Client: The target is a bacterial GntR C-terminal domain-containing protein: MHWTKEVFVTPFKEDLMEVANLRVLLECHALKLSIDNGDTDWEGNLVSAHHKLSSMEQKMLSGDDSQKEDWKRYDWEFHLALIEACGSRNLISLHSVLYDKYLRYQMLMLTHRGQEAADEHKKMLEAALDRNVEAATKTLTVHIEKGLEHTLAAF

The starting nanobody, numbered sequentially, is: QVQLVESGGGLVQPGGSLRLSCAASGFDFSGTFMNWVRQPPGKGLEWVSDISGRGFRKTYVDSVEGRFTIIRDNDKKMVYLQMTSLKTEDTAVYYCAKDDGGGGIDDLDHEGQGTQVTVSS

Predicted complex (target, then binder):
């Protein structure tokens, strides 16, 4: 029972890195399309999704781990809301598969990035509402890559 | 204290190749977008390329796309610019710069001396 952790950790790290790389590729493209296409209803949905996520982030920062499933749902809903106006059901479907794999890794490691991630979510919202594709996609890239580094450090 | 030290420039013929290097210290290198910018003779700064902290995202100005490749090595805290198919209009002093998150050339912090690239017959 002593040989298991190092043998299993390396394949998980490689898969997680690939998933994160694919997330950057697909989600930045989808976010650009979403910002180009999104209307006032899209903006309202995005603000609502951010509010729910932000509320949950504050509870988790206070040490309330009982909220982990709600945080998982609101995090997913926020990232979905960002790309929801992209105009491609296949792109949204591929995102959903990759995001689910990524989140499972984060939950297995029992890690969340706290205030830094919350700040990134707020910055993504602000850039998206300003229709600033450059700032929005750069912030999303930083968000995914820092989340990867944080999760990898927990192995 | 942020330090950026560029090297690898030189004189090459049109169609030639060069690899520029940038040694970085004094900041969270692996968490920061890194950039190359250049200053042609008698002109202002032009943005050339950027690369995200993990290297998952790379972008290029249209005039160099397909000819230049930005690379980073986070263990060594190095950024490189591999240049091929060089043209006379690529003649410039090249600087690396860290990104302050604003998304424009005005938000780039370039503190090095740069490295001269001259493409001439």
């Amino acid at each position: 029972m002593h040989w298991t952790k190092e043998v299993f950790v390396t394949p998980f790290k490689e898969d997680l890195m690939e998933v994160a790389n694919l997330r950057v590729l697909l989600e930045c493209h989808a976010l650009k399309l979403s910002i180009d296409n999104g209307d006032t209803d899209w903006e309202g949905n995005l603000v609502s999704a951010h509010h729910k996520l932000s509320s949950m982030e504050q509870k988790m920062l206070s040490g309330d781990d009982s909220q982990k499933e709600d945080w998982k749902r609101y995090d997913w809903e926020f990232h979905l809301a960002l790309i929801e106006a992209c105009g491609s059901r296949n792109l949204i479907s591929l995102h959903s598969v990759l995001y689910d794999k990524y989140l499972r890794y984060q939950m297995l490691m029992l890690t969340h990035r706290g205030q830094e991630a919350a700040d990134e979510h707020k910055k993504m919202l602000e850039a998206a509402l300003d229709r600033n594709v450059e700032a929005a996609t750069k912030t999303l890239t930083v968000h995914i890559e820092k989340g990867l580094e944080h999760t990898l450090a927990a192995f | 204290q942020v330090q950026l030290v560029e090297s690898g420039g030189g004189l090459v013929q049109p169609g030639g190749s060069l690899r520029l290097s940038c040694a970085a210290s004094g900041f969270d290198f692996s968490g920061t977008f890194m950039n190359w910018v250049r200053q042609p003779p008698g002109k202002g700064l032009e943005w050339v390329s950027d690369i995200s902290g993990r290297g998952f995202r790379k972008t290029y100005v249209d005039s160099v796309e397909g000819r230049f490749t930005i690379i980073r090595d986070n263990d060594k805290k190095m950024v490189y610019l591999q240049m091929t198919s060089l043209k006379t209009e690529d003649t410039a002093v090249y600087y690396c710069a860290k990104d302050d998150g604003g998304g424009g050339i005005d938000d780039l912090d370039h503190e090095g001396q740069g490295t001269q690239v001259t493409v001439s017959s």

Consultant: The structures and effects discussed here are a model's predictions, plausible but not confirmed by experiment.

Client: The first step is R54L. The binder's R54 forms a salt bridge with target E149 and a backbone hydrogen bond with E145. What happens?

Consultant: Predicted affinity rises, so R54L is kept. Leucine preserves the backbone bond and rests against target E145 and L148, while binder S30 gains a hydrogen bond to E149. Nonpolar contact and that new bond probably outweigh the lost salt bridge.

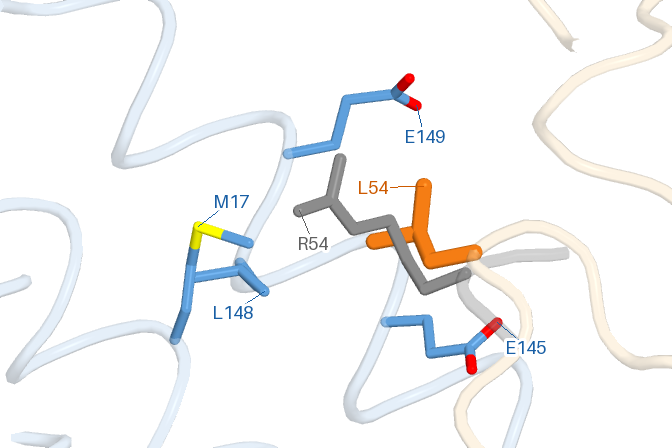
R54L near target E145, L148 and E149, with the old side chain gray, the new one orange and target residues blue. Throughout, dashed lines are the polar contacts of just the one model drawn; the text follows the consensus of the predictions, so the two can differ.

Client: What about S30Y, F33W, S52G and G55Y together? On the target, S30 bonds to E149, F33 lies against K138, T141 and V142, S52 bonds to E145, and G55 grazes E145.

Consultant: This is expected to be a much weaker binder, and is dropped. No reliable binding arrangement emerges. Crowding by larger rings is possible, but no single replacement can be blamed.

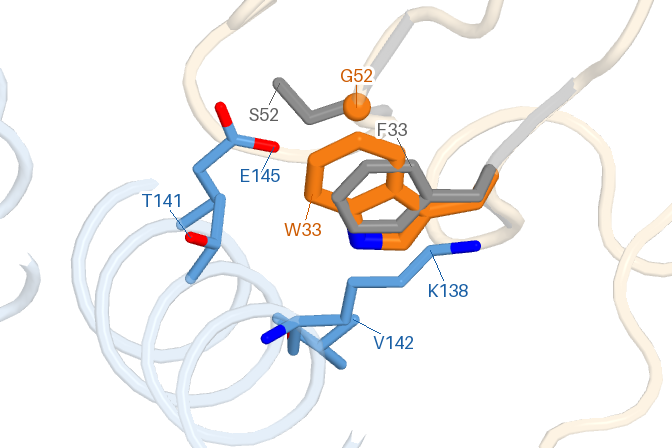
F33W and S52G overlaid on the earlier pose, near target K138, T141, V142 and E145.

Client: And G101L, where the binder's glycine just brushes target T139?

Consultant: It is expected to help, and joins the best design so far. Leucine reaches target K138, T139 and V142, probably covering helix surface that glycine, with no side chain, leaves exposed.

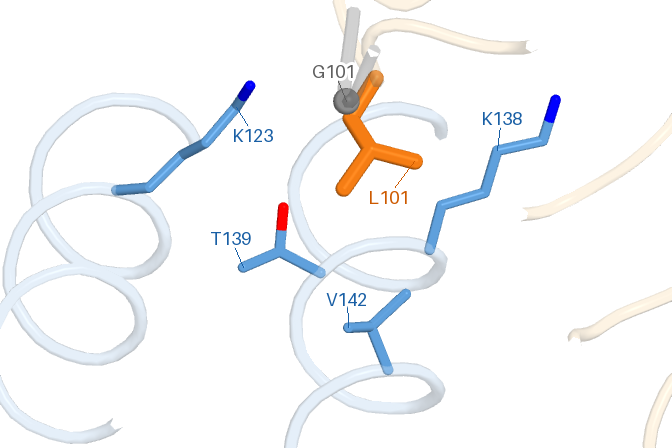
G101L beside target K138, T139 and V142.

Client: Next come D28E, F33I, S52Q and R57K. Binder D28 pairs with target K146 and R57 with target E134, while F33 and S52 meet the same target helix.

Consultant: Predicted affinity falls sharply, so none is kept. The binder cannot be placed with confidence, which leaves the cause unclear among four altered contact positions.

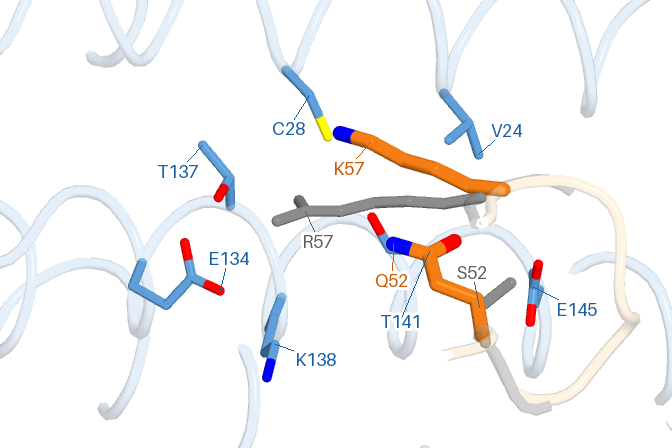
R57K and S52Q superimposed on the earlier pose, near target E134, T137 and E145.

Client: What does F56N do? The binder's ring sits against target A20, N21, V24, E145 and L148.

Consultant: It is expected to hurt, and F56 stays. Asparagine adds a hydrogen bond to target E145 but gives up A20 and L148, and binder R57 loses its salt bridge. This partly nonpolar patch between helices seems to prefer a large hydrophobic group.

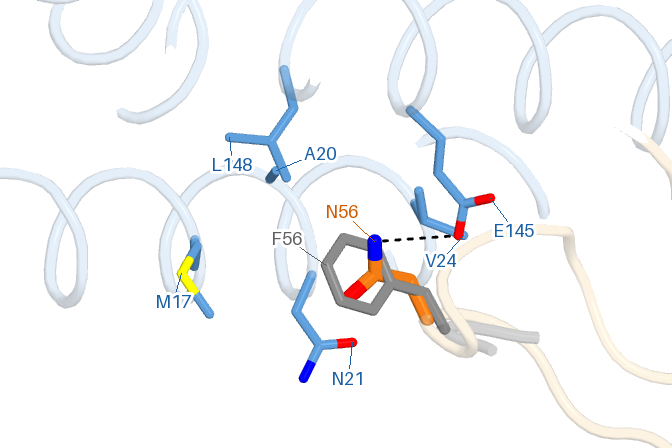
F56N among target A20, N21, V24, E145 and L148.

Client: And R57K alone? Besides pairing with target E134, the arginine hydrogen-bonds to T137.

Consultant: Predicted affinity is about unchanged, so R57 remains. Lysine trades those polar links for contact with target C28 and T141, apparently an even exchange.

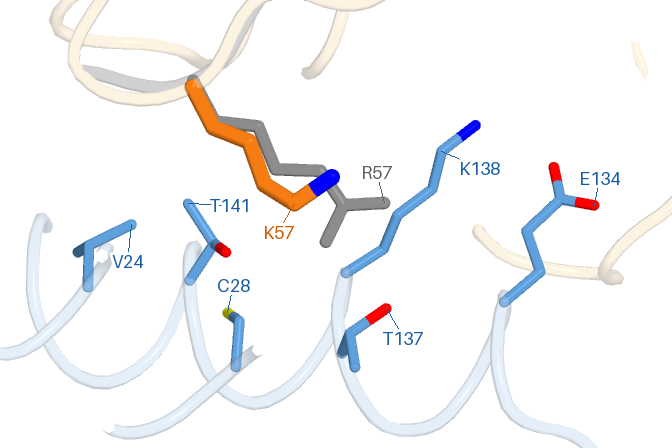
R57K with target C28, E134, T137 and T141.

Client: How about F33L, D50K, F56Y and D99A? Both binder rings lie on target helices, and both aspartates form salt bridges with target K138.

Consultant: A far weaker binder is expected, and the set is discarded. There is no dependable pose to inspect. Removing both acidic partners of K138 and putting a positive charge nearby may be costly, though the ring changes could matter too.

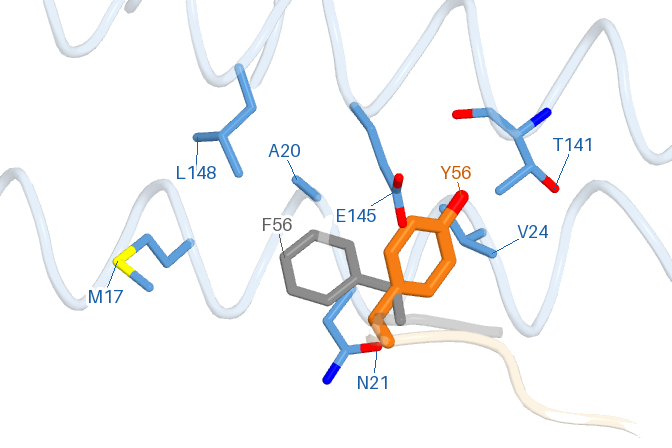
F56Y overlaid on the earlier pose, near target A20, V24 and L148.

Client: Suppose R57K comes with D100N and D107S? R57 still holds target E134 and T137, D100 skims target K123, and D107 has no lasting contact.

Consultant: This is expected to be a stronger binder, and all three carry forward. K57 meets target V24, C28 and T141, and binder G104 gains a backbone hydrogen bond to E134. Since R57K alone is neutral, the gain probably involves one or both aspartate replacements, though neither makes a new contact itself.

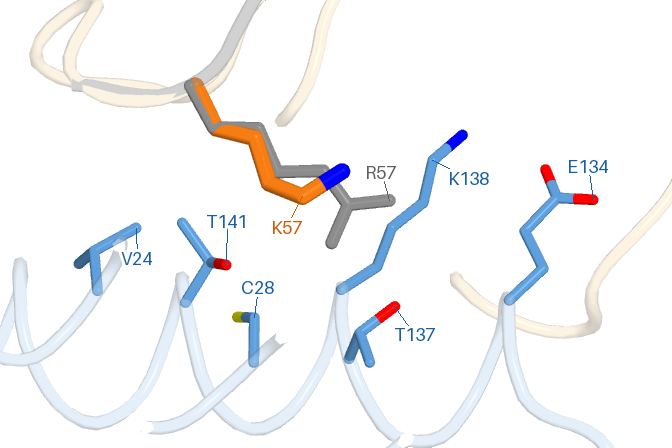
R57K near target V24, C28, E134 and T141.

Client: The next step combines F56N, K58I and I105L. Binder F56 occupies its patch between helices, while K58 and I105 have no stable target partner.

Consultant: Predicted affinity holds roughly level, leaving the best design so far in place. N56 hydrogen-bonds to target N21 and E145, and the other two still lack stable contacts. Opposing effects may cancel.

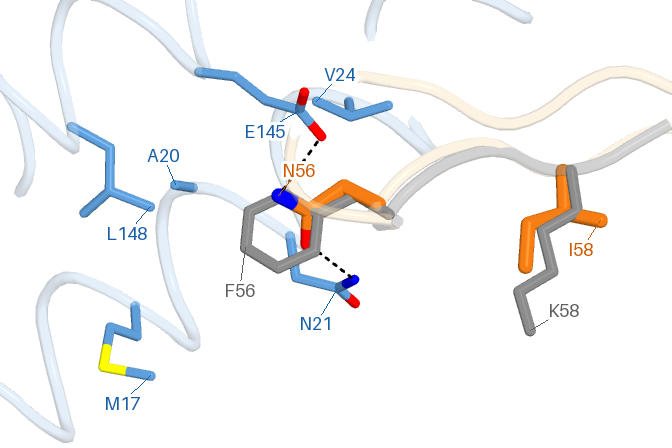
F56N and K58I, with target N21, V24 and E145.

Client: Then what about F56N alone on the current design, where the ring still spans target A20 to L148 across the patch?

Consultant: Predicted affinity falls, so F56 is retained. Asparagine bonds to target E145 but loses A20, V24 and L148. That again points to hydrophobic coverage, and suggests that K58I, I105L or both offset the loss in the previous step.

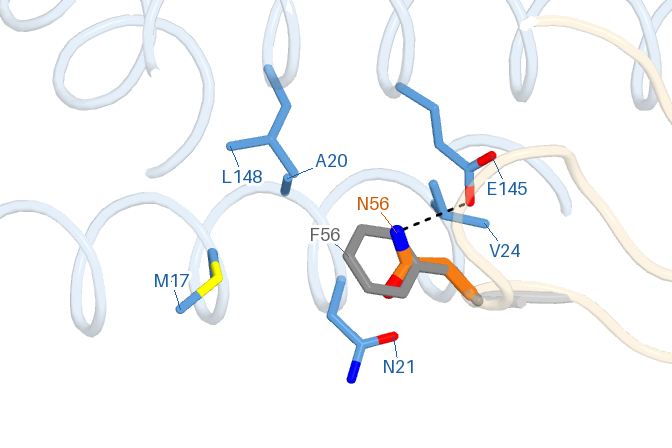
F56N beside target A20, V24, E145 and L148.

Client: And G55Y by itself? That binder glycine only grazes target E145.

Consultant: It is expected to hurt and is left out. Tyrosine makes the same faint contact, so the contacts offer no explanation. The loop may accommodate a bulky ring poorly.

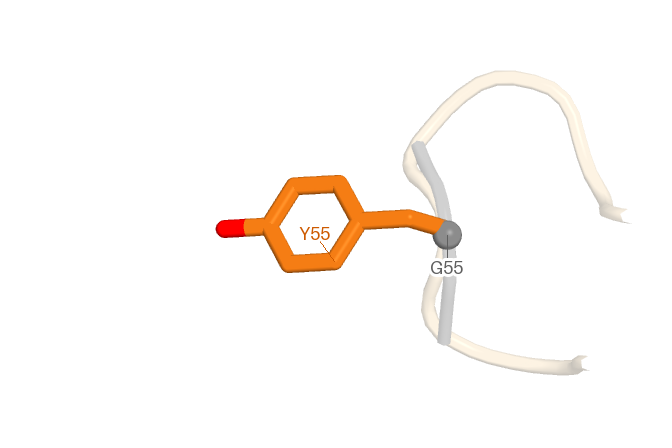
G55Y, with no target residue near enough to draw.

Client: What of S30N, F56N and D99E? Binder S30 bonds to target E149, F56 covers its patch, and D99 pairs with target K138.

Consultant: Predicted affinity drops steeply, and none is adopted. The model finds no convincing placement. F56N probably contributes, given its cost alone, but the other two cannot be separated.

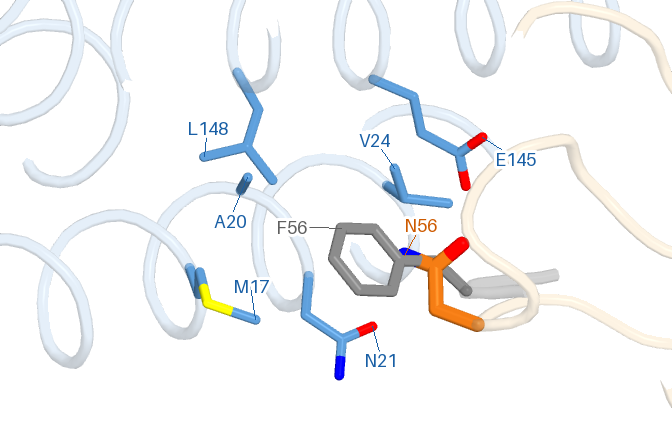
F56N superimposed on the earlier pose, near target N21, V24 and E145.

Client: Now G55S, K58I, D106E and D109E. G55 brushes target E145, and the other three make no consistent contact.

Consultant: Together they are expected to help, giving a new best design so far. The contacts do not show why: none of the four gains a partner, and binder S30 and G104 lose their hydrogen bonds to the target. An effect on loop shape is conceivable, but no one replacement earns the credit.

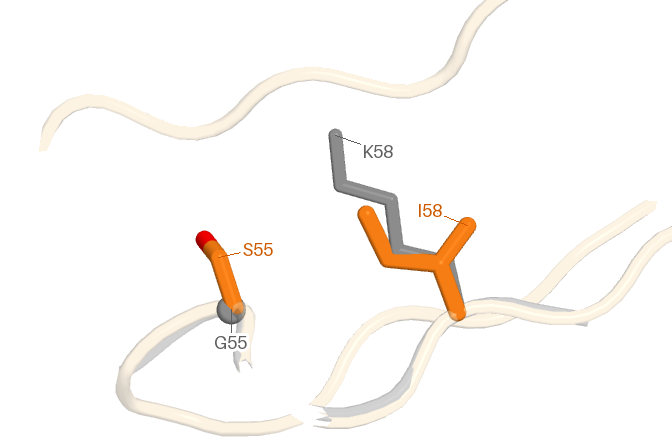
G55S and K58I, with no target residue close enough to show.

Client: How do S30Y, G53K, K57Y and G103Y fare? On the target, G53 has a backbone bond to E145, K57 touches C28 and T141, S30 skims E149, and G103 skims N132, E134 and A135.

Consultant: The variant is expected to be a much weaker binder and is set aside. Its position on the target is uncertain. Large side chains replacing small ones may crowd the interface or distort the loops.

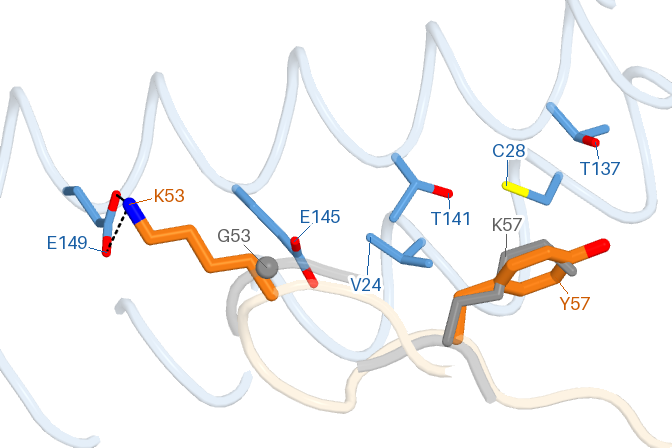
K57Y and G53K near target C28, T141 and E145.

Client: And G31D, D50N, D99E and G102N? Binder G31 lightly touches target V142 and K146, D50 and D99 pair with target K138, and G102 has a backbone bond to target N132.

Consultant: They are expected to hurt badly, so none is kept. D31 pairs with target K146 but sits near the like-charged E149, while binder D28 loses its own bridge to K146. E99 keeps its bridge to K138, but N50 does not. The bond to N132 also goes, as does binder K57's contact with C28. Together these losses probably outweigh the new pairing.

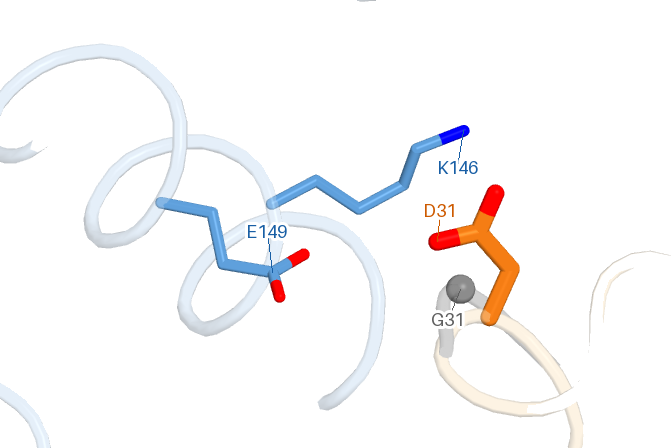
G31D beside target K146 and E149.

Client: Which design comes out best overall?

Consultant: The one carrying R54L, G55S, R57K, K58I, D100N, G101L, D106E, D107S and D109E. Its interface is confidently modelled, and it is expected to be a far stronger binder than the start: QVQLVESGGGLVQPGGSLRLSCAASGFDFSGTFMNWVRQPPGKGLEWVSDISGLSFKITYVDSVEGRFTIIRDNDKKMVYLQMTSLKTEDTAVYYCAKDNLGGGIESLEHEGQGTQVTVSS

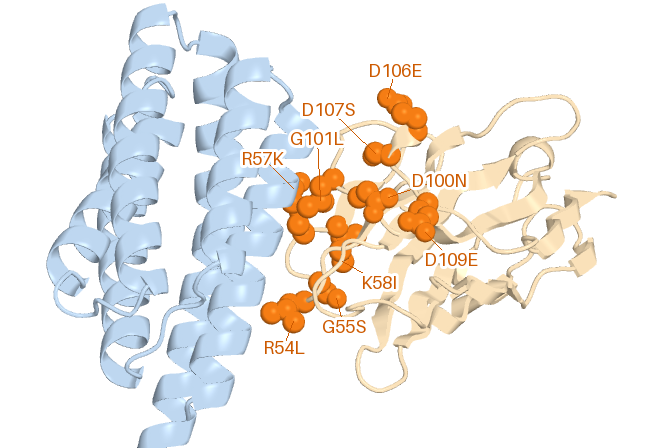
The final complex, with the target pale blue, the binder pale orange and side chains that differ from the start as orange spheres.

Client: So what does this target want from a binder?

Consultant: The predictions favor hydrophobic side chains against its helices, and single replacements support three: binder L54 by target L148, F56 over A20, V24 and L148, and L101 by K138 and V142. Binder position 57 accepts arginine or lysine.

They also favor keeping binder F33 against target T141 and V142, D50 and D99 paired with target K138, D28 paired with K146, and the small S52 and G53 hydrogen-bonded to E145. That evidence is less direct, because these positions change only in groups. The predictions argue against asparagine at binder position 56, a bulky ring at 55, and replacing several established contact residues at once.